# Substitutions at the interface of an antibody Fv with a Thoeris anti-defense 2-like protein

Target, a Thoeris anti-defense 2-like domain-containing protein from Caudoviricetes: METTEVRTLSFSEVLNGLKAGRKYQRRGWAGKGLYVQLHGSLPAVSLEGETKYIDKFFVIVNGERVNTWVPSVSDLLAEDWIEVL

Starting antibody Fv: VH: EVQLVQSGAEVKKPGASVKVSCKASGYTFTISDLHWVRQAPGQGLEWIGGIRPSDGYPKYRQKFQGRVTMTADTSTSTVYMELSSLRSEDTAVYYCARYLVIRYGSRVVAMLDVWGQGTLVTVSS VL: DVQVTQSPSSLSASVGDRVTITCRSSQSLQFRNGYDGLSWYLHKPGKAPQLLIYEDKIRASGVPDRFSGSGSGTDFTLTISSLQPEDFATYYCMQDYDESLTFGQGTKVEIK

The predicted pose of the binder on its target:
């Protein structure tokens, strides 16, 4: 049986890692392809003939689907965060 | 071999404080939280709190908030639990235990896998 | 806070008996991934507690296969399929769902 010890993190540690482009999940999300990330640079878009630039925001990835992510109070207070490899 | 070795038995008067140590060996000290659990005579197991050695952040059961302090010393791989304003009902065996978190296949699982030998604290007038 | 309650508080049994111990939680312990934050421990007088089962159903290393966990959500069961002399002890469930740890009050298994 293959096992690897992991360190759990507070959200303050996660925030620093998110800024560095790393991916994170709560312990209870493991095995579902569910994690959060700060998106990388998205290409500018044209809206009504004007170029608009896309600022950074957090995303939540769920398998093939990606949505905006706003951390809940529970997420901010959690100490069960784990880096996704 | 992973081991947690605790300090010896203590006898205290009501109102005093006690500080129990738990020395860890056989693993990377900062990777796992350590928790304290006690058992008073004739009673079940009661969680007191835990500490993350990597950042020194403790968390306490609300019942003990204000009376308990947990610290970690990474240079000696030792965690301390200090309980103040002792009462007779604080007489118990105090255990430290490792909260192991592992990746097991696609899962992440956690358990109290290794326990110290226990420290009897007796509070008597 | 999440609370867990065991039943029965004590029981008497003979070697070879099938023993079941239940643990009921005040709220669901099921994580988003479908697994449960519940573990089982054995405690004998004069010894440290010993892990039996974690994540509800996974036996710890060296634990005999006569021990099994079942259930999900709020209702969990520890089963000893054929009680052995070394199994007379007090058993505790513990939840770790909400980042606090809460033990049941314990179930003492005594020889009949």
């Amino acid at each position: 049986m293959e096992t690897t010890e992991v360190r759990t993190l507070s959200f303050s540690e996660v925030l620093n890692g998110l800024k560095a482009g790393r991916k994170y999940q709560r312990r209870g999300w493991a095995g579902k392809g569910l994690y959060v990330q700060l998106h990388g640079s998205l290409p500018a878009v044209s809206l009504e003939g004007e170029t608009k630039y896309i600022d950074k925001f957090f995303v939540i990835v769920n398998g093939e689907r990606v949505n905006t992510w706003v951390p809940s109070v529970s997420d901010l207070l959690a100490e069960d965060w784990i880096e996704v490899l | 071999e992973v081991q947690l070795v605790q300090s010896g038995a203590e006898v205290k008067k009501p109102g005093a404080s006690v500080k129990v140590s738990c020395k860890a060996s056989g693993y990377t000290f900062t990777i796992s939280d350590l928790h304290w659990v006690r058992q008073a005579p004739g009673q079940g197991l009661e969680w007191i709190g835990g500490i993350r050695p990597s950042d020194g952040y403790p968390k306490y059961r609300q019942k003990f908030q204000g009376r308990v302090t947990m610290t970690a010393d990474t240079s000696t791989s030792t965690v301390y639990m200090e309980l103040s304003s002792l009462r007779s009902e604080d007489t118990a065996v105090y255990y430290c235990a490792r909260y192991l978190v592992i990746r097991y296949g696609s899962r992440v699982v956690a358990m109290l896998d290794v326990w110290g030998q226990g420290t009897l604290v007796t509070v008597s007038s | 806070d999440v609370q867990v309650t065991q039943s029965p508080s004590s029981l008497s049994a003979s070697v070879g008996d099938r023993v079941t111990i239940t643990c009921r939680s005040s709220q669901s312990l099921q994580f988003r991934n479908g697994y449960d934050g519940l573990s089982w421990y054995l405690h004998k007088p004069g010894k440290a507690p010993q892990l039996l089962i974690y994540e509800d159903k996974i036996r710890a290393s060296g634990v005999p296969d006569r021990f099994s966990g079942s259930g999900s959500g709020t209702d969990f069961t520890l089963t000893i399929s054929s009680l052995q002399p070394e199994d007379f002890a007090t058993y505790y469930c513990m939840q770790d769902y909400d980042e606090s740890l809460t033990f049941g009050q314990g179930t003492k298994v005594e020889i009949k």

The site has three main parts. The target's N-terminal segment, M1 to T8, runs alongside heavy-chain CDR-H3 and pairs with it through backbone hydrogen bonds. The target's R27 to L34 stretch meets light-chain CDR-L1, with R27 also forming salt bridges to light-chain E55 and D96. An acidic patch of target E13, E79 and D80 faces CDR-H2 and CDR-L3.

All structures and outcomes here come from computation, and no affinity is measured. Residues are numbered sequentially along each chain. Each trial modifies the incumbent, the best design so far, and is judged against it.

## The acidic patch and the turn at target G28

Trial 1, heavy-chain R52L, is a predicted loss for binding. In the starting design, this CDR-H2 arginine forms salt bridges with target E13 and E79 and rests against E79. Leucine is shorter and uncharged, so it probably leaves these carboxylates without a partner. The variant has no reliable modelled placement, so this reading depends on the old contacts alone.

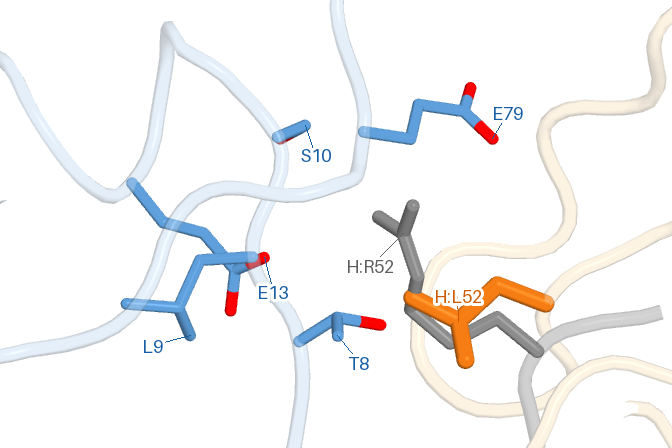
Heavy-chain R52L near target E13 and E79, with the old side chain in gray, the new one in orange and target residues in blue. In every panel, a dashed line is a polar contact in that particular model; a bond that most other predictions lack is treated as absent in the text.

In trial 2, the model indicates that light-chain N33E weakens the interface. The CDR-L1 asparagine pairs its backbone with target G28, hydrogen-bonds to the main chain of G28 and A30, and lies against G28 and K32. An asparagine amide can donate hydrogen bonds to backbone carbonyls, which the longer, charged glutamate cannot. That is a plausible cause, although the variant's binding geometry is uncertain.

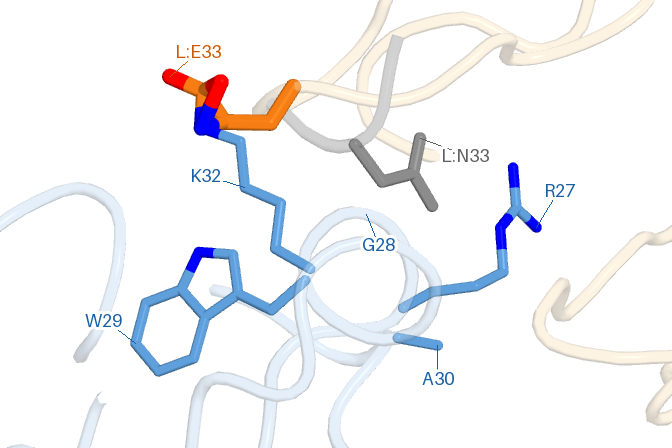
Light-chain N33E beside target G28, A30 and K32.

For trial 3, heavy-chain R103Q + light-chain N33H, the predicted binding verdict is strongly unfavorable. Heavy-chain R103 in CDR-H3 pairs with the backbone of target T4, contacts V6 and hydrogen-bonds to the backbone of E83. Glutamine may lack that reach, while a histidine ring may fit poorly at the target's G28 turn. The complex is not confidently modelled, and the loss cannot be divided between the substitutions.

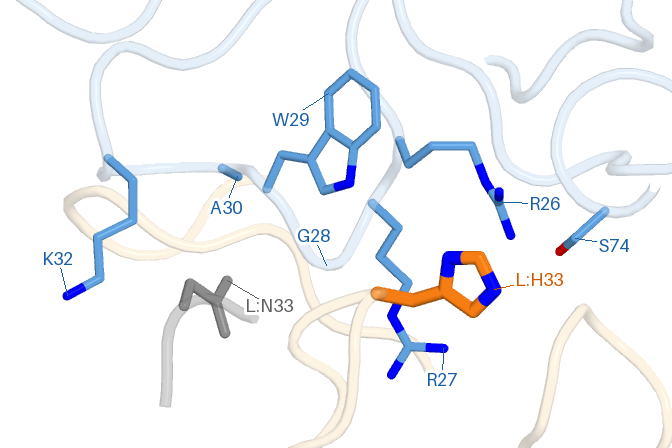
Light-chain N33H near target G28, W29, A30 and K32, with the variant laid onto the earlier design's pose.

Trial 4, heavy-chain R52I+R107F + light-chain E55D, is a computed loss for binding. Isoleucine removes the charge facing target E13 and E79, and aspartate shortens the CDR-L2 side chain that bridges to target R27. Heavy-chain R107 in CDR-H3 only grazes target A30. No dependable structure emerges. Trial 1 suggests that losing the charge at heavy-chain 52 could be enough, but the other substitutions may contribute.

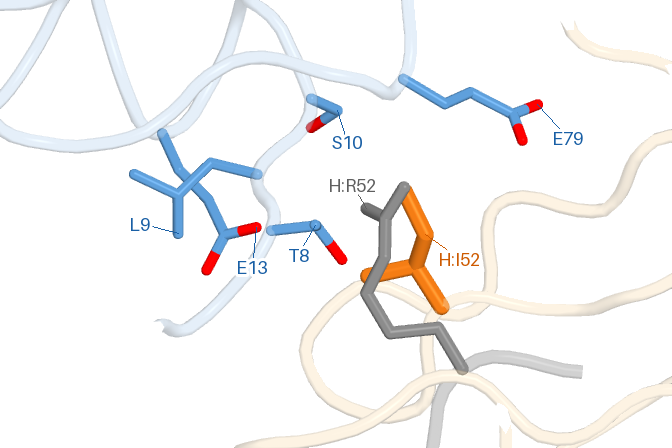
Heavy-chain R52I among target T8, L9, S10, E13 and E79.

In trial 5, the model rates the interface about the same with light-chain E99H. The CDR-L3 glutamate lies against target A78, E79 and D80 and hydrogen-bonds to the backbone of E79 and D80, at the price of sitting near their negative charges. Histidine makes no lasting contact, while heavy-chain K59 gains a salt bridge to target E79. Better electrostatics may offset the lost contacts. The starting design remains the incumbent.

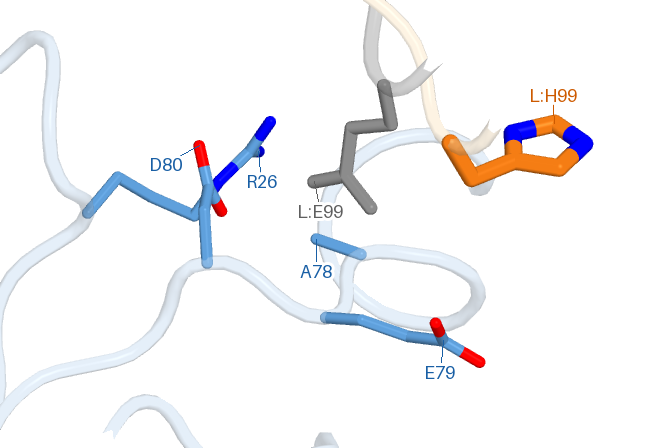
Light-chain E99H beside target A78, E79 and D80.

## The CDR-H3 tip and the loops around it

For trial 6, heavy-chain S54Y+Y104T+S106D, the predicted binding verdict is favorable. In CDR-H2, serine's hydrogen bond to target R7 gives way to tyrosine packing, a common arrangement between aromatic rings and arginine. At the CDR-H3 tip, T104 keeps the contact with target M1, and D106 keeps the backbone pairing with target G31. Heavy-chain R52 now sits near the like charge of target R7. The new packing may help, but this trial isolates no substitution. All three enter the incumbent.

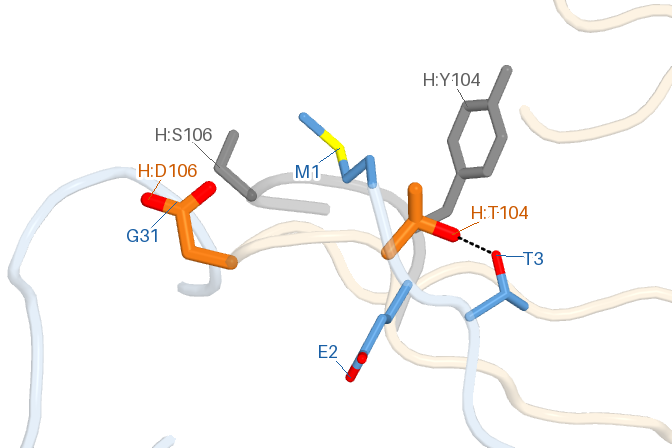
Heavy-chain Y104T+S106D with target M1, E2, T3 and G31.

Trial 7, heavy-chain D106Y + light-chain N33I, is a large predicted loss for binding. The tyrosine loses the backbone pairing with target G31 and only skims A30 and G31. The isoleucine retains contact with target W29 but none of asparagine's hydrogen bonds. Elsewhere, light-chain R32 loses its packing against target W29 and L34, and heavy-chain R98 loses its salt bridge to target E5. Either substitution, or both, may unsettle the wider interface.

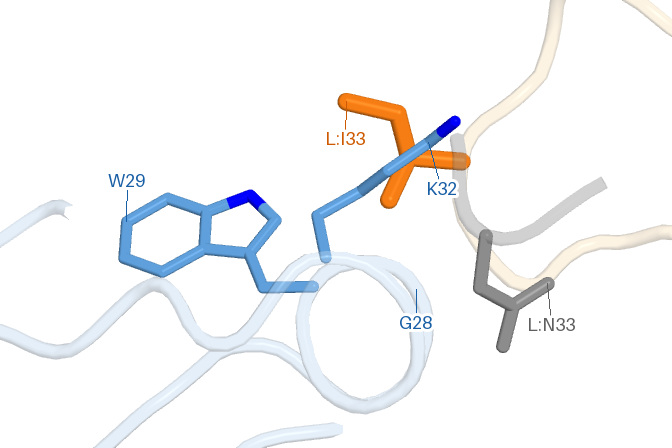
Light-chain N33I near target G28, W29 and K32, with the old binder laid onto the new pose.

In trial 8, the model indicates that heavy-chain R107D strengthens the interface. Arginine only brushes target A30, and aspartate is similarly marginal at A30 and G31, so direct contacts do not explain the gain. Heavy-chain R103 picks up packing against target V6, which may mean that the charge reversal helps the loop settle. R107D is carried forward.

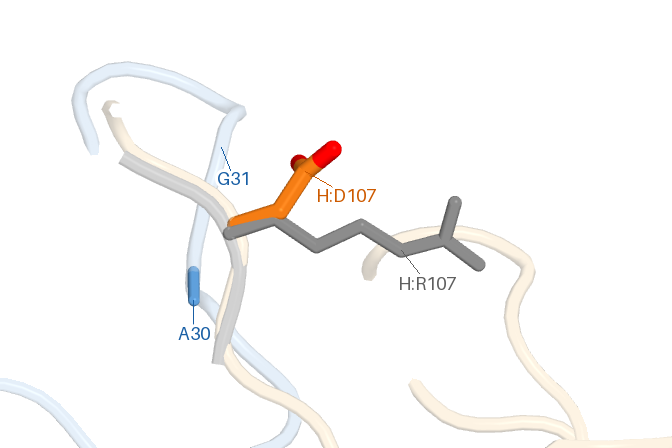
Heavy-chain R107D beside target A30 and G31.

For trial 9, heavy-chain R52K + light-chain F31L+R32E, the computed binding verdict is neutral. Lysine gives up the salt bridge to target E13 and the close approach to R7, instead hydrogen-bonding to T8 and the E79 backbone and contacting L9 and E79. Light-chain L31 keeps target G28 but loses R27, and light-chain E32 keeps target G28 and W29 but loses L34. Target R27 also trades a hydrogen bond from heavy-chain Y99 for packing with heavy-chain V108. The retained positive charge at heavy-chain 52 and backbone pairing at light-chain 32 may explain the tolerance. The incumbent stays.

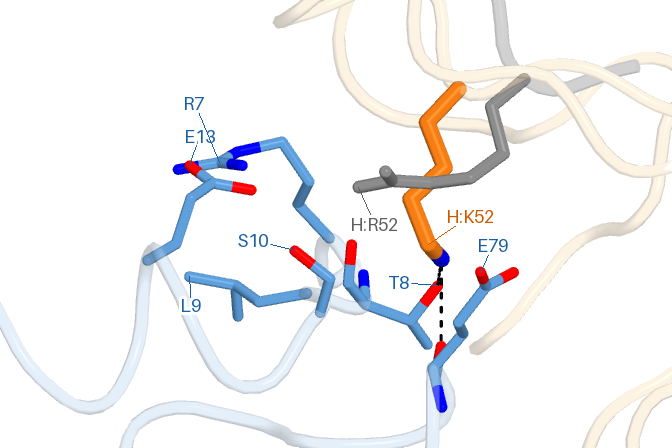
Heavy-chain R52K among target R7, T8, L9, E13 and E79.

Trial 10, heavy-chain I31W + light-chain N33Y, is expected to be a large loss for binding. Heavy-chain I31 in CDR-H1 sits against target E5, V6 and R7, while light-chain N33 holds the backbone of target G28 and A30. Large aromatic rings may crowd either spot. The model cannot place this variant with confidence, and the effect of I31W alone is unknown.

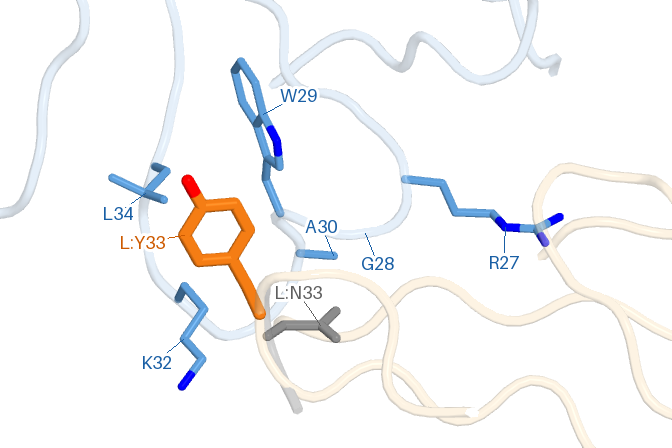
Light-chain N33Y near target G28, W29, A30, K32 and L34.

In trial 11, the model finds that heavy-chain I102L+V109H strengthens the interface. Both positions lie in CDR-H3. Leucine keeps isoleucine's contacts with target T3 and E5 but drops T4, and neither residue at position 109 engages the target consistently. Heavy-chain R52 gains packing against target E79. These small shifts do not clearly explain the result or show which substitution matters. Both join the incumbent.

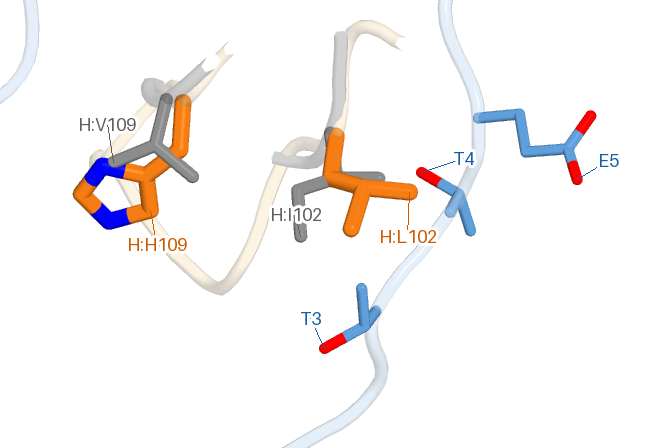
Heavy-chain I102L+V109H with target T3, T4 and E5.

## CDR-H2 against target R7 and E79

For trial 12, heavy-chain Y57E, the predicted binding verdict is neutral. Tyrosine and glutamate alike make only glancing contact with target E79. The salt bridge from heavy-chain K59 to target E79 disappears without an evident cost, suggesting that this edge of the site contributes little. The substitution is not kept.

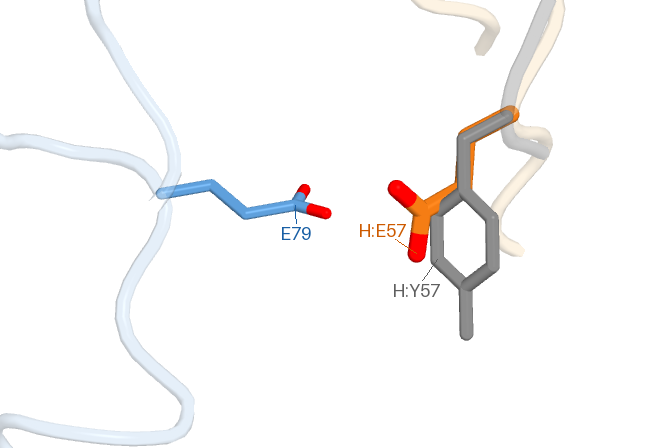
Heavy-chain Y57E beside target E79.

Trial 13, heavy-chain Y54D, is a modelled loss for binding. Aspartate replaces the ring's packing against target R7 with a salt bridge, but it also brings negative charge close to target E13. Packing is lost between heavy-chain V101 and target V6, and between heavy-chain R103 and target L85. The new ion pair apparently does not repay the missing ring and the repulsion from a neighboring acid.

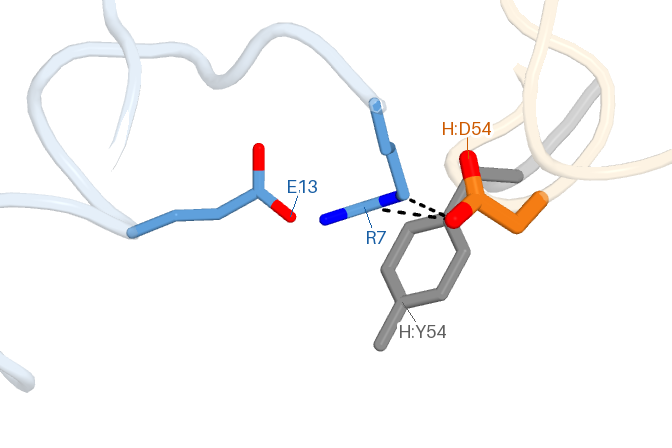
Heavy-chain Y54D with target R7 and E13.

In trial 14, the model indicates that heavy-chain Y54S, a return to the starting residue, weakens the interface. Serine hydrogen-bonds to target R7 and still contacts it. Heavy-chain R52 regains its salt bridge to target E79 and moves away from R7, but loses a hydrogen bond to the target's T8 backbone. Because uncharged serine also falls short, repulsion cannot explain both results at position 54, and tyrosine's broad surface is the likelier advantage. The incumbent keeps Y54.

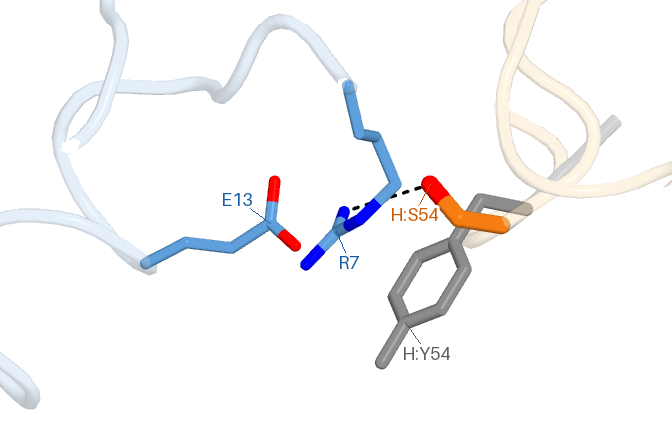
Heavy-chain Y54S with target R7 and E13.

## CDR-H3 along the target's N-terminal segment

For trial 15, heavy-chain Y57F+L102P+G105K, the predicted binding verdict is strongly unfavorable. Heavy-chain Y57 scarcely reaches target E79, and heavy-chain G105 only brushes target M1 and E2. Heavy-chain L102 contacts target T3 and E5, and its neighbors on either side pair with the target backbone. Proline could distort that pairing, while replacing glycine could restrict the loop's turn. Without a trustworthy structure, both remain conjecture.

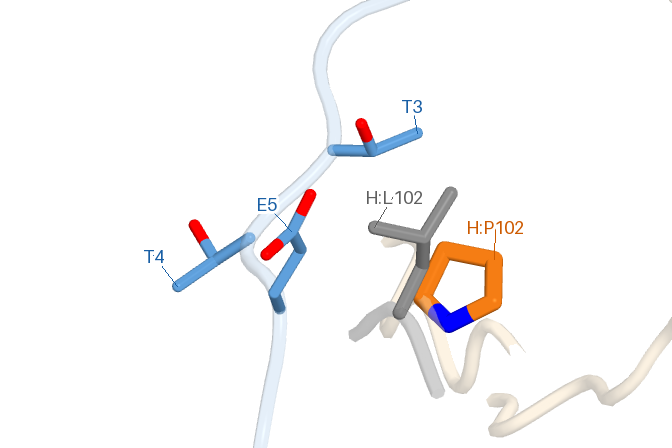
Heavy-chain L102P beside target T3, T4 and E5.

Trial 16, heavy-chain L102V, makes little difference to predicted binding. Valine preserves the contacts with target T3 and E5 and adds T4. The position appears to accept branched aliphatic side chains of different lengths. The incumbent retains leucine.

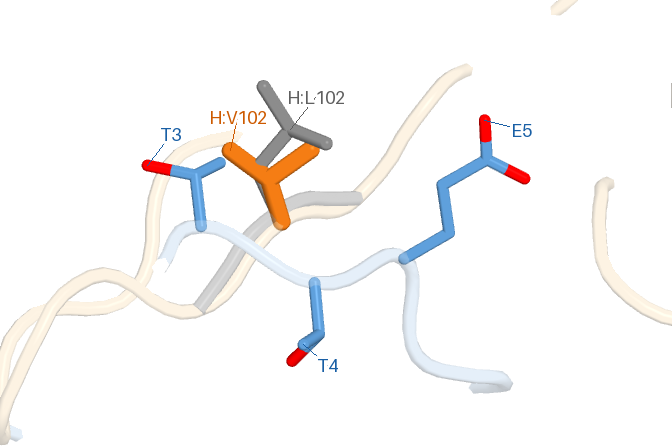
Heavy-chain L102V beside target T3, T4 and E5.

In trial 17, the model finds that heavy-chain R103E + light-chain N33Q greatly weakens the interface. Glutamate keeps the contacts with target T4 and V6 and gains a salt bridge to K32, but loses L85 and the E83 backbone. Glutamine, only a methylene longer than asparagine, has no stable hold on the target. Backbone pairing also fails between light-chain R32 and target G28, and between heavy-chain D106 and target G31. New packing against target E13, R27 and G31 apparently does not compensate. The damage around the turn points to N33Q, although R103E may share the responsibility. Neither is kept.

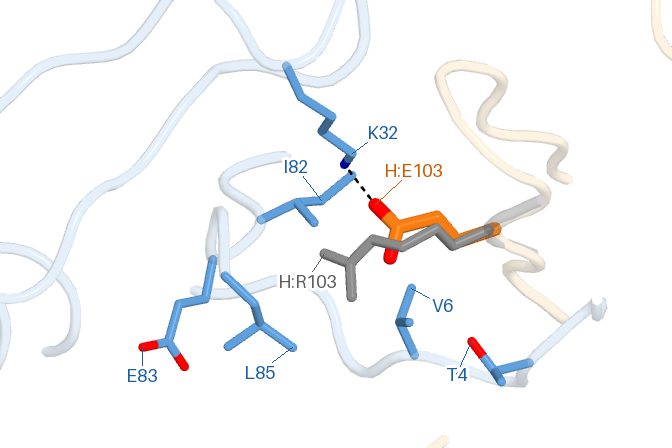
Heavy-chain R103E among target T4, V6, K32, E83 and L85.

## The whole interface

The best design is the incumbent from trial 11, carrying heavy-chain S54Y+I102L+Y104T+S106D+R107D+V109H with an unchanged light chain. Its predicted binding is far better than that of the starting design, and its interface is modelled with confidence.

Final Fv: VH: EVQLVQSGAEVKKPGASVKVSCKASGYTFTISDLHWVRQAPGQGLEWIGGIRPYDGYPKYRQKFQGRVTMTADTSTSTVYMELSSLRSEDTAVYYCARYLVLRTGDDVHAMLDVWGQGTLVTVSS VL: DVQVTQSPSSLSASVGDRVTITCRSSQSLQFRNGYDGLSWYLHKPGKAPQLLIYEDKIRASGVPDRFSGSGSGTDFTLTISSLQPEDFATYYCMQDYDESLTFGQGTKVEIK

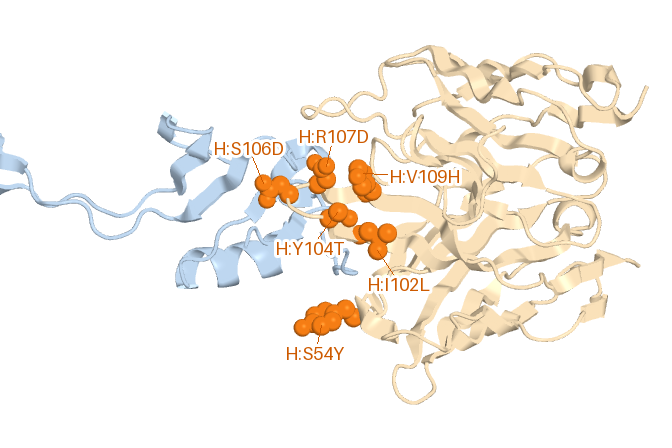
The final complex, with the target in pale blue, the binder in pale orange and side chains that differ from the start as orange spheres.

Along the target's N-terminal segment, the predictions favor backbone pairing through heavy-chain V101 and R103, with a branched aliphatic residue between them. Heavy-chain R103 also reaches target E83 and L85, though its value is never isolated. At the loop tip, aspartate is preferred to arginine at heavy-chain 107. In CDR-H2, the predictions favor tyrosine at heavy-chain 54 against target R7, and a positive side chain at heavy-chain 52 facing the acidic patch.

At the target's G28 turn, they favor a short amide, the asparagine at light-chain 33, with acidic light-chain E55 and D96 retained around target R27. Every variant that replaces this asparagine fares worse, although only N33E is tested alone. The predictions also argue against aliphatic residues at heavy-chain 52, small polar or acidic residues at heavy-chain 54 and, less certainly, proline at heavy-chain 102. Heavy-chain 57 and light-chain 99 appear to leave more room for variation.